Q: The target is a C-type lysozyme inhibitor domain-containing protein from Pseudomonadota.

Target sequence: MDWGGRWLGPEGTYLEVSGGPGTYSITVRNLDGPRSFDAKAGSGTLVFVRDGTVETIRRGNGTDTGMKWLADKRDCLIVKAGEGYCRG

Starting nanobody, numbered sequentially like the target: QVQLVQSGGGLVQAGGSLRLSCAASVRLSSLYFIGWYRQAPGKQRELVADINKRGKTFYADSGKGRFTISRDNAKNTVYLQMNRLKPEDTAVYYCHAAFKSDPDGEAWGQGTQVTVSS

Predicted starting complex, target first:
Amino acid sequence: MDWGGRWLGPEGTYLEVSGGPGTYSITVRNLDGPRSFDAKAGSGTLVFVRDGTVETIRRGNGTDTGMKWLADKRDCLIVKAGEGYCRG
Amino acid sequence: QVQLVQSGGGLVQAGGSLRLSCAASVRLSSLYFIGWYRQAPGKQRELVADINKRGKTFYADSGKGRFTISRDNAKNTVYLQMNRLKPEDTAVYYCHAAFKSDPDGEAWGQGTQVTVSS
């Protein structure tokens, strides 16, 4: 439920979550273009596979992303250190 | 701040063509993304096409093969050429740009109606 919608990253990037509950679709747009993935809800997480790697999205704040352009945001999805998307 | 001023649009018969224009108040080369979204009655706004800072274009499946995004850097203007229009292309079309490293740096045009009659 709280996962849904477009989460904004730096430089016009975003991660968009649709679907649910339980099974979601994730679209990640970066400078190489958008890519879509199927994701499953875990315990407070969303899990998907990208390029053979299991990625686990967690909620957190902007400092948890390690990205300076997001440091003042309060509501973020963290994919990994250096990749995050926020709303506030 | 960036302003985006749209022109074009209108009523067209199915199979027809339209070109939308979007003039930016800044150089297009300073934008991370610029492109087009649309919103049909009762539906969520969806990306149609964009051009990123590297010049790479993206087209959503709904318009792929029929729509062409292009830019004129001298006029700071991006265009959406829409060919072989279908009634399901009826929507308000919005120009959108991402102009800052900070994610809050986005701008939207005023919107233009495209209506495709059967």

A: Every structure and effect here is computed, and none has been confirmed by experiment.

Q: Weaker or stronger: the binder with Ala98 to Tyr, in CDR3?

A: Weaker, in the prediction. Ala98 only grazes target Gly12, and with tyrosine no reliable pose emerges. There may be too little room for a ring. The starting design remains the incumbent.

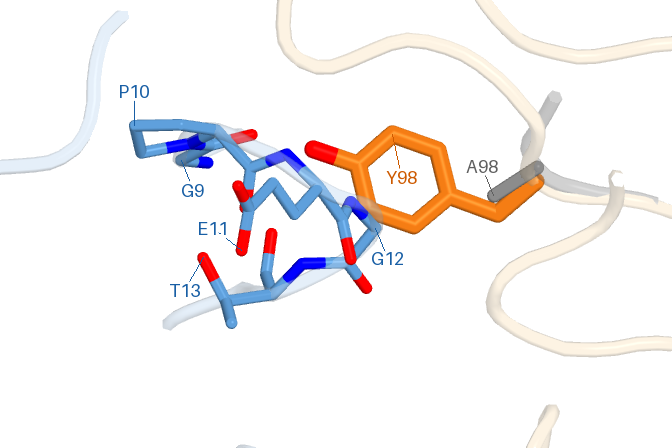
Ala98 to Tyr, overlaid on the earlier pose near target Glu11 and Gly12, with the old side chain gray, the new orange and the target blue. These views use one predicted model apiece and draw its polar contacts as dashes; a bond that most other predictions lack is treated as absent in the text.

Q: How would you describe the impact of Tyr32 to His in CDR1, with Arg54 to Tyr in CDR2?

A: Very negative, most likely. Tyr32 rests against target Glu11, while Arg54 touches target Leu31 and forms a salt bridge with Asp32. Tyrosine cannot supply that positive charge, but the candidate's placement is uncertain and either substitution could be responsible.

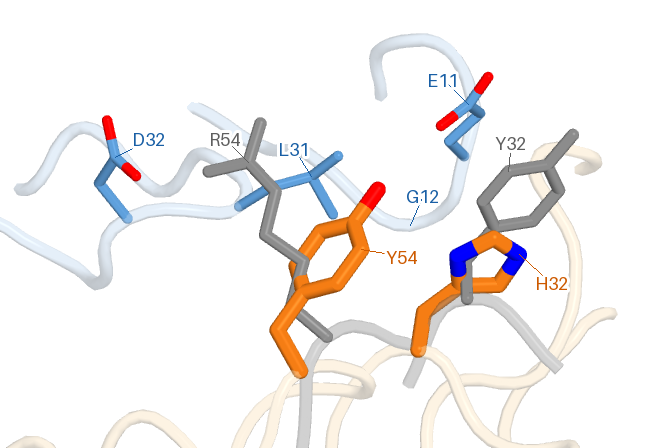
Tyr32 to His and Arg54 to Tyr, with target Glu11, Leu31 and Asp32.

Q: Characterise the effect of Ser101 to Lys, in CDR3.

A: Favourable: predicted binding improves. Lysine keeps serine's backbone hydrogen bond to target Glu11 and its contact with Trp69, and also packs against Glu11. A long, positive side chain plausibly suits this acidic neighbour. This candidate becomes the incumbent.

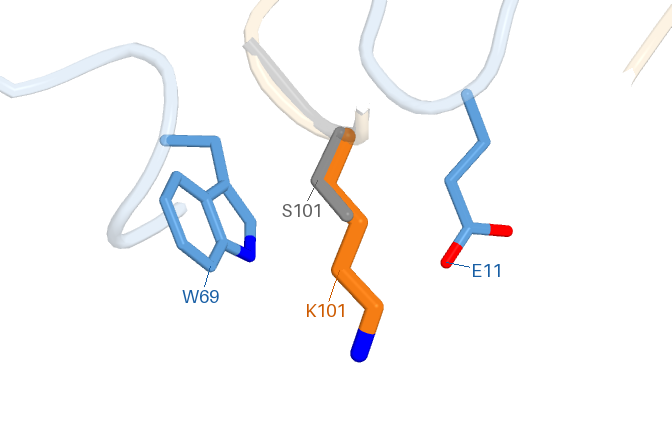
Ser101 to Lys, with target Glu11 and Trp69.

Q: With Tyr32 to Leu and, in CDR3, Glu106 to Phe, is binding tightened or loosened?

A: Greatly loosened, by the look of the prediction, which finds no dependable pose. The pair removes both the ring against target Glu11 and a salt bridge to target Arg6, so the costs cannot be separated.

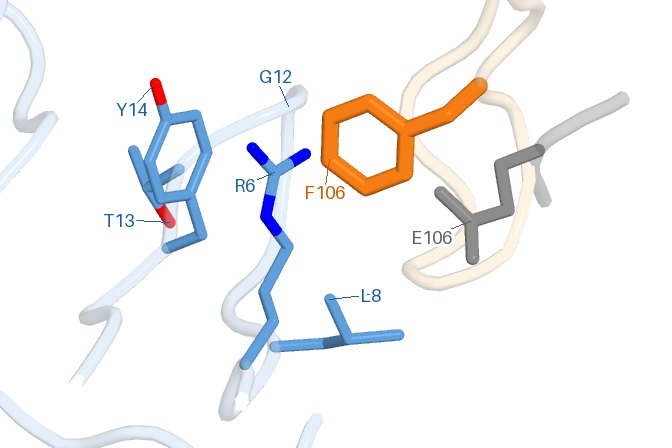
Glu106 to Phe, with target Arg6, Leu8 and Tyr14.

Q: Weaker or stronger with Phe33 to Tyr, in CDR1, and Arg54 to Leu?

A: Predicted weaker, with an uncertain placement. Phe33 lies against target Gly12, Arg29 and Leu31, where an added hydroxyl might not fit. Leucine at 54 cannot reproduce arginine's salt bridge to target Asp32 or its hydrogen bond to the Leu31 backbone. Either could matter.

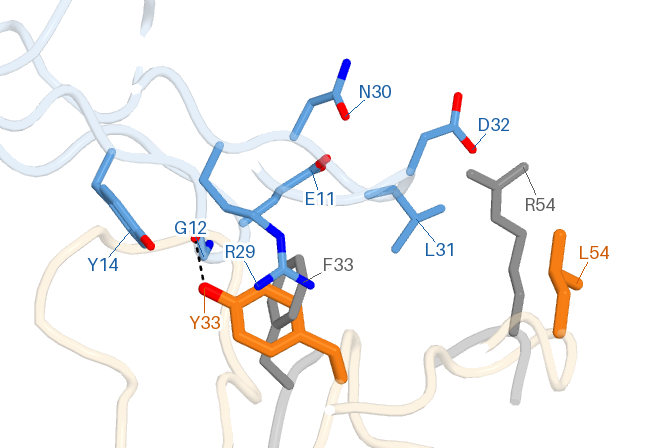
Phe33 to Tyr and Arg54 to Leu, with target Gly12, Arg29, Leu31 and Asp32.

Q: What is the impact of Tyr32 to Arg alone?

A: Strongly negative, most likely. Arginine might seem a natural partner for target Glu11, yet no convincing pose remains. I infer that tyrosine's shape matters more than charge pairing here, perhaps because it also supports the binder's loops.

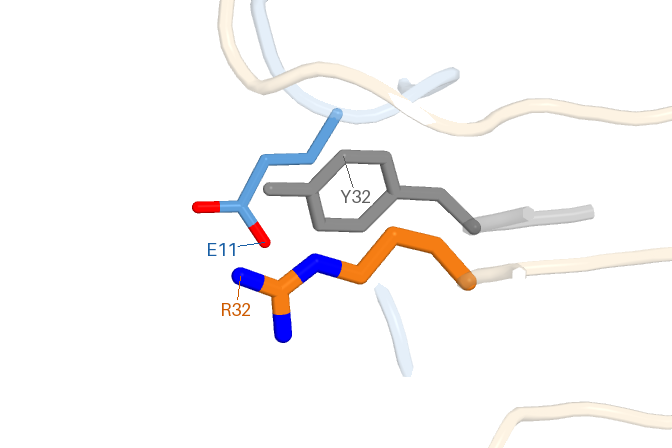
Tyr32 to Arg, with target Glu11.

Q: Characterise Tyr32 to Thr together with Asn52 to Asp, in CDR2.

A: Very unfavourable: modelled binding suffers and the pose is unresolved. Threonine is probably too short to cover target Glu11, and aspartate lacks the side-chain donor with which Asn52 can hydrogen-bond to the target's Leu31 backbone. Neither is isolated.

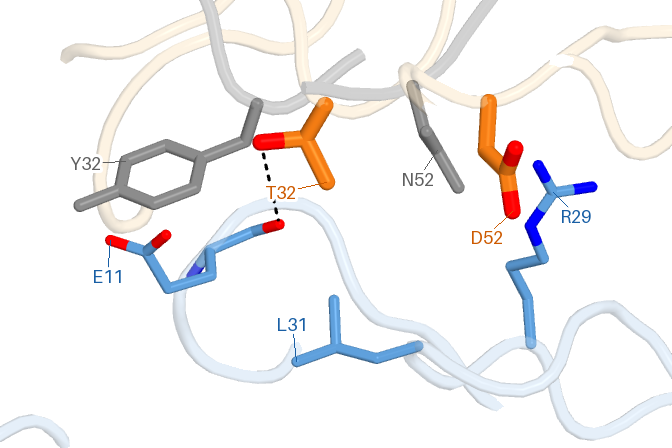
Tyr32 to Thr and Asn52 to Asp, with target Glu11, Arg29 and Leu31.

Q: Tightened or loosened with Asp50 to Asn in CDR2 and Pro103 to Arg in CDR3?

A: Much loosened, the prediction suggests, with no trustworthy pose. Asparagine removes the charge that pairs with target Arg29. Arginine replaces a compact, rigid proline nestled against target Leu8, Gly9, Leu70 and Lys73. Both are plausible causes.

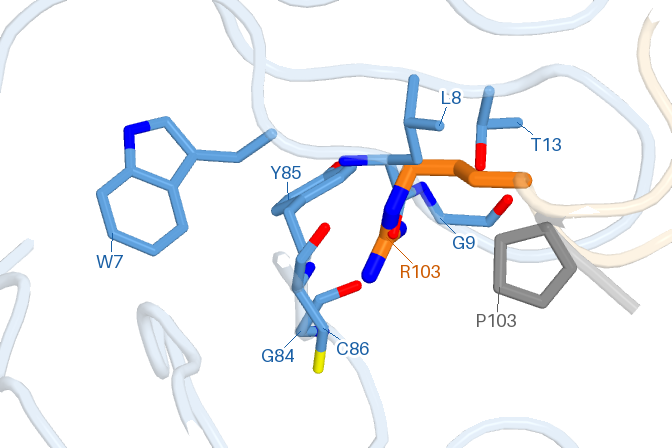
Pro103 to Arg, overlaid on the earlier pose near target Trp7, Leu8 and Gly9.

Q: Weaker or stronger with just Asp50 to Ala?

A: Weaker, as computed. Alanine cannot form the salt bridge with target Arg29, and the binder no longer settles into a clear position. That suggests the charge pair helps anchor it.

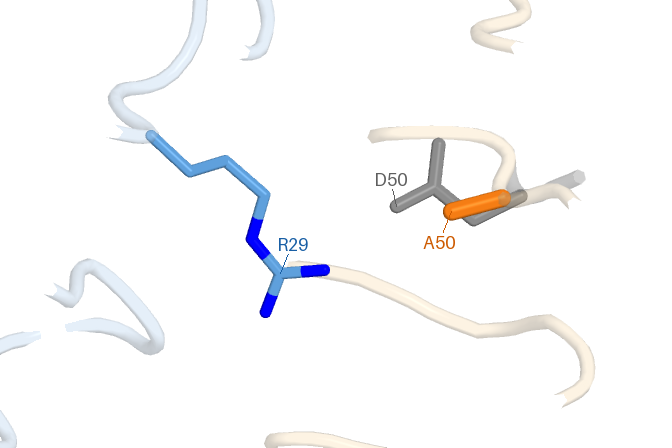
Asp50 to Ala, with target Arg29.

Q: How would you describe the impact of Lys101 to Phe?

A: Heavily negative, most likely. Lysine lies along target Glu11 and Trp69. Phenylalanine could in principle stack on the tryptophan, but it yields no reliable pose. A rigid, nonpolar ring may fit poorly beside the glutamate.

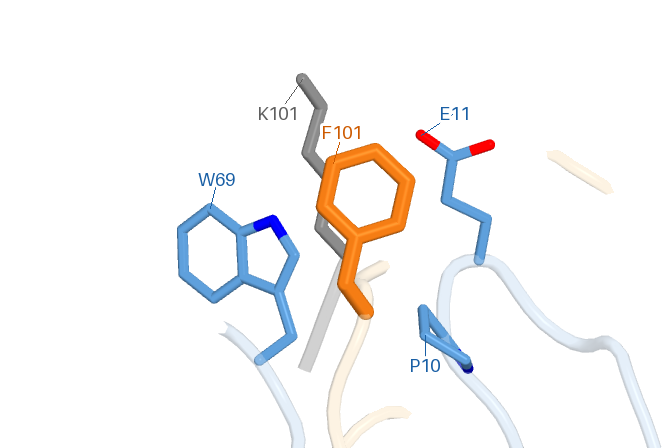
Lys101 to Phe, overlaid on the earlier pose near target Pro10, Glu11 and Trp69.

Q: Characterise the effect of Phe33 to Met.

A: Favourable: computed binding improves. Methionine keeps the contacts with target Gly12 and Arg29 and trades Leu31 for Tyr14. Binder Asp50 gains a hydrogen bond to target Tyr14, while binder Asn52 and Lys56 engage target Arg29. The flexible side chain may let CDR2 sit closer. This is the new incumbent, carrying Met33 and Lys101.

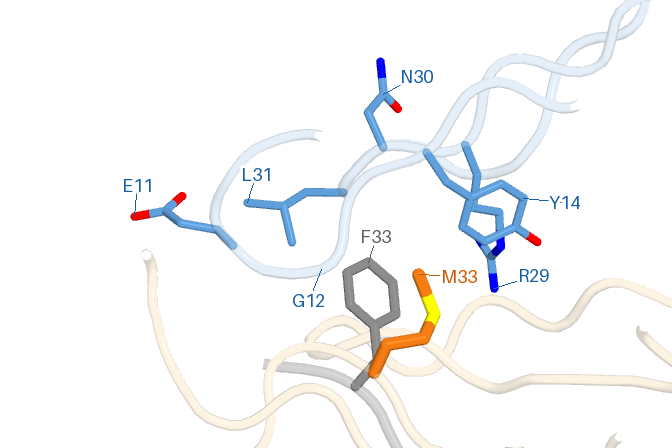
Phe33 to Met, with target Gly12, Tyr14, Arg29 and Leu31.

Q: With Glu106 to Lys, is binding tightened or loosened?

A: Loosened, going by the prediction. In this incumbent Glu106 only brushes target Leu8, as does lysine. Elsewhere, binder Lys56 gains contact with target Asp32, but binder Asp50, Asn52 and Arg54 lose contacts with target Tyr14, Arg29 and Leu31, respectively. The local contacts don't explain that shift.

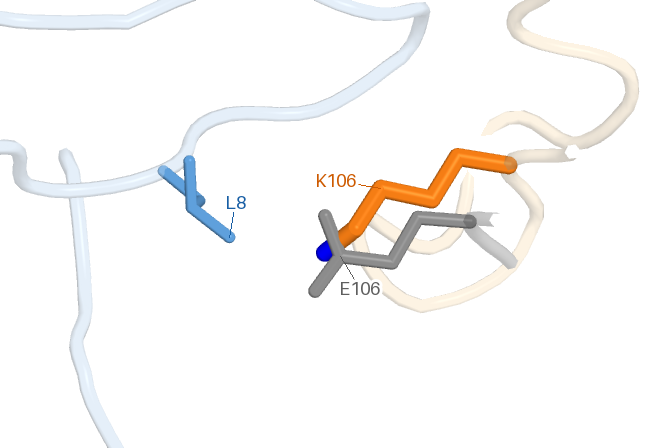
Glu106 to Lys, with target Leu8.

Q: Weaker or stronger with Asp50 to Glu?

A: Predicted much weaker, without a settled pose. Aspartate now hydrogen-bonds to target Tyr14 as well as pairing with Arg29. Glutamate keeps the charge but is one carbon longer, so this site seems to need the right reach too.

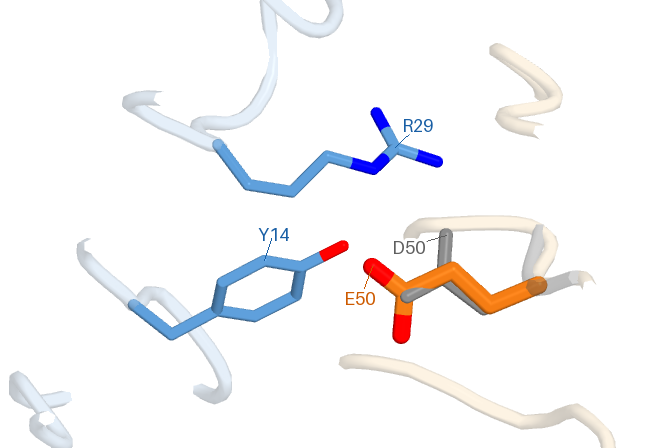
Asp50 to Glu, overlaid on the earlier pose near target Tyr14 and Arg29.

Q: What is the impact of His96 to Trp, at the base of CDR3?

A: Negative, most likely. Histidine skims target Arg6, and tryptophan merely skims Gly12 instead. Binder Arg54 loses its contact with target Leu31, and binder Phe58 with target Arg29. The extra bulk may nudge the binder out of position.

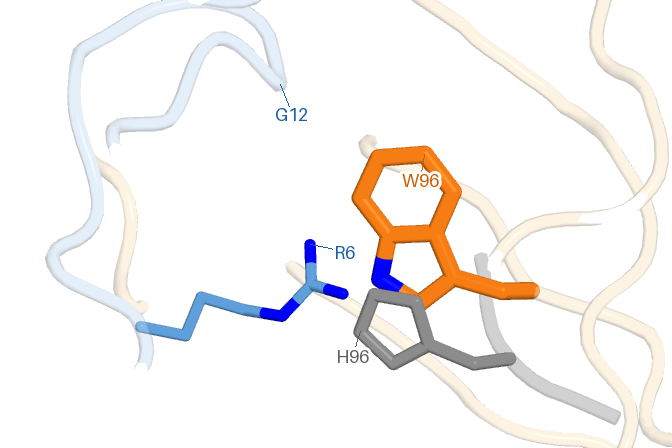
His96 to Trp, with target Arg6 and Gly12.

Q: Characterise Asn52 to Ser with Phe58 to Asn, both in CDR2.

A: Very favourable: predicted binding improves greatly. Ser52 keeps the packing and backbone hydrogen bond at target Leu31, giving up Arg29 and Asn30. Asn58 retains target Arg29 and Pro34, drops Thr27 and adds a hydrogen bond to Tyr14. Binder Tyr32 and Lys53 now reach target Leu31, and binder Arg54 packs against target Asp32. Smaller polar residues may allow a closer fit, though the credit belongs to the pair. Both join the incumbent.

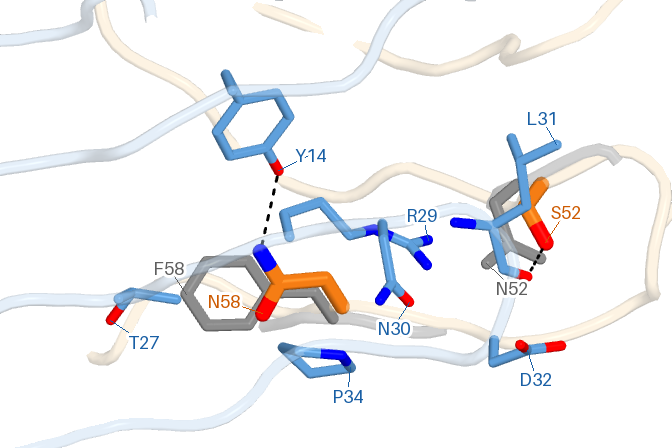
Asn52 to Ser and Phe58 to Asn, with target Tyr14, Arg29, Leu31 and Pro34.

Q: Tightened or loosened with Ser52 to Pro?

A: Sharply loosened, in the model. Proline, which cannot donate a hydrogen bond, leaves target Leu31 and touches Arg29 instead. Binder Tyr32, Lys53 and Arg54 all lose their packing on that leucine, and binder Asp102 approaches the like-charged target Asp72. Proline probably distorts the loop that cradles the leucine.

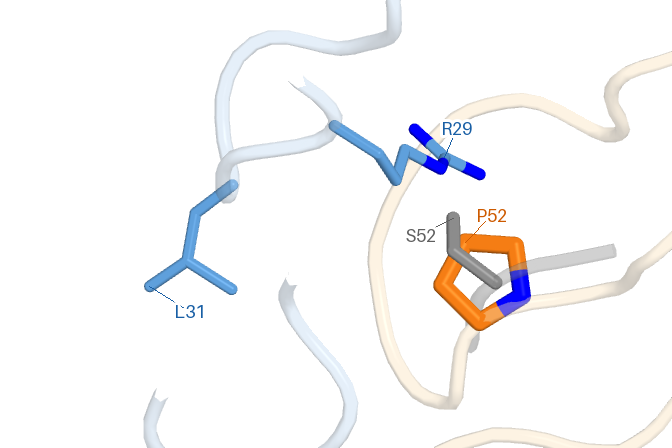
Ser52 to Pro, with target Arg29 and Leu31.

Q: Weaker or stronger with Lys101 to Arg?

A: Neither, as predicted. Arginine preserves the backbone hydrogen bond to target Glu11 and the packing on Glu11 and Trp69. It adds a salt bridge to Glu11 without evident benefit, so either long, basic residue seems to serve. Lysine stays.

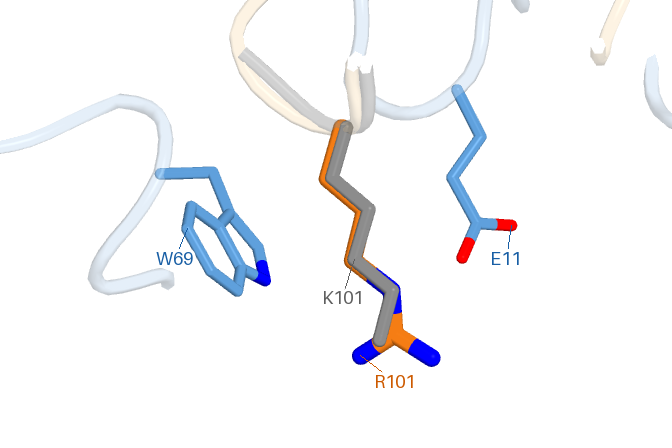
Lys101 to Arg, with target Glu11 and Trp69.

Q: How would you describe the impact of Ala98 to Gly with Asp104 to Leu, both in CDR3?

A: Severely negative, most likely, with the pose left in doubt. Leucine removes a like charge near target Asp72, but also a salt bridge to Lys73. Ala98 hardly meets target Gly12, though glycine could slacken the loop. Their shares are unknown.

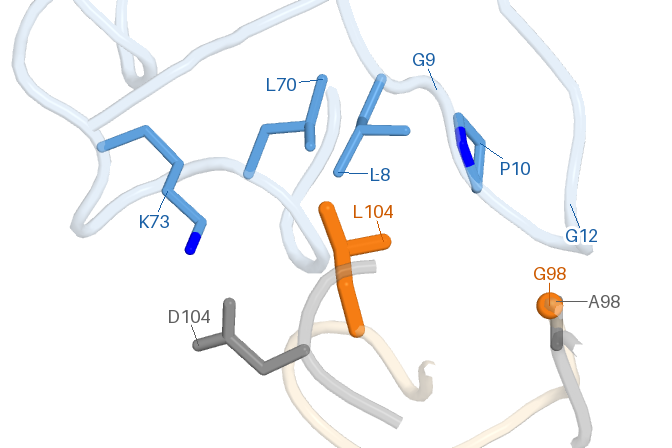
Ala98 to Gly and Asp104 to Leu, with target Gly12, Leu70 and Lys73.

Q: Characterise the effect of Asn58 to Tyr.

A: Unfavourable: predicted binding suffers. Tyrosine contacts target Thr27, Arg29 and Pro34, as phenylalanine did, but loses the hydrogen bond to Tyr14. Binder Leu47 gains packing on target Tyr14, and binder Glu106 a salt bridge to target Arg6, apparently without compensating. A small polar residue seems preferable, and Asn58 stays.

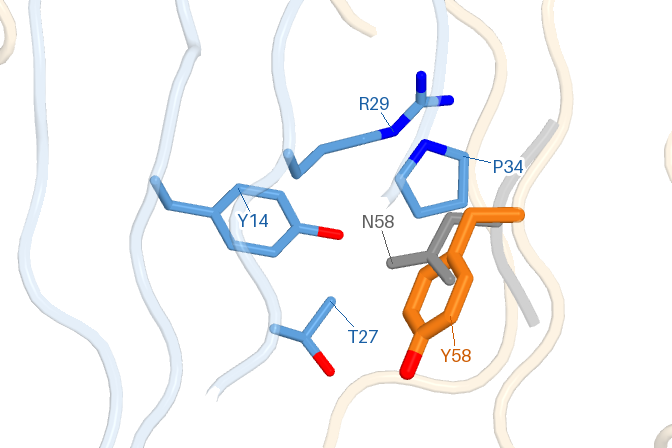
Asn58 to Tyr, with target Tyr14, Thr27, Arg29 and Pro34.

Q: Which design is best overall?

A: The incumbent with Phe33 to Met, Asn52 to Ser, Phe58 to Asn and Ser101 to Lys. It is predicted to bind far better than the start, with a confidently modelled interface.

Final sequence: QVQLVQSGGGLVQAGGSLRLSCAASVRLSSLYMIGWYRQAPGKQRELVADISKRGKTNYADSGKGRFTISRDNAKNTVYLQMNRLKPEDTAVYYCHAAFKKDPDGEAWGQGTQVTVSS

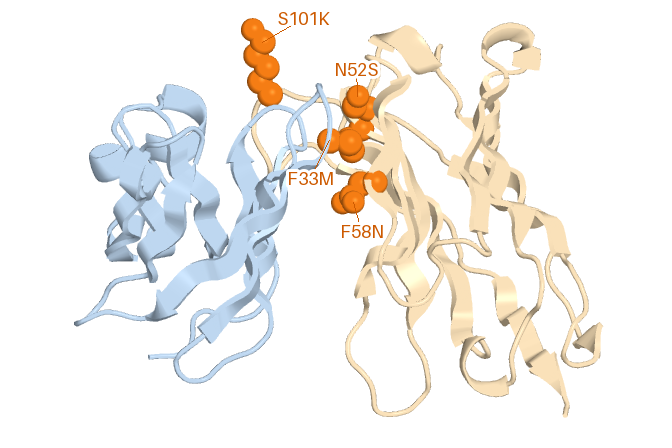
The final complex, with the target pale blue, the binder pale orange and side chains that differ from the start as orange spheres.

Q: What does this target want from a binder?

A: Around target Tyr14 and Arg29, the predictions favour a short acid at binder position 50, flexible methionine at 33 and a small hydrogen-bonding residue at 58. At target Leu31 and Asp32, they favour serine at 52, flanked by Tyr32, Lys53 and Arg54. Target Glu11 is best met by Tyr32 and by lysine or arginine at 101, which also covers target Trp69. The favoured design keeps Pro103 against target Gly9 and Leu70, and Asp102 and Asp104 paired with target Lys73, though none of these binder residues is tested alone.

The predictions argue against replacing Tyr32, removing or lengthening the acid at 50, proline at 52, lysine at 106, and large aromatic side chains at 58, 96, 98 or 101.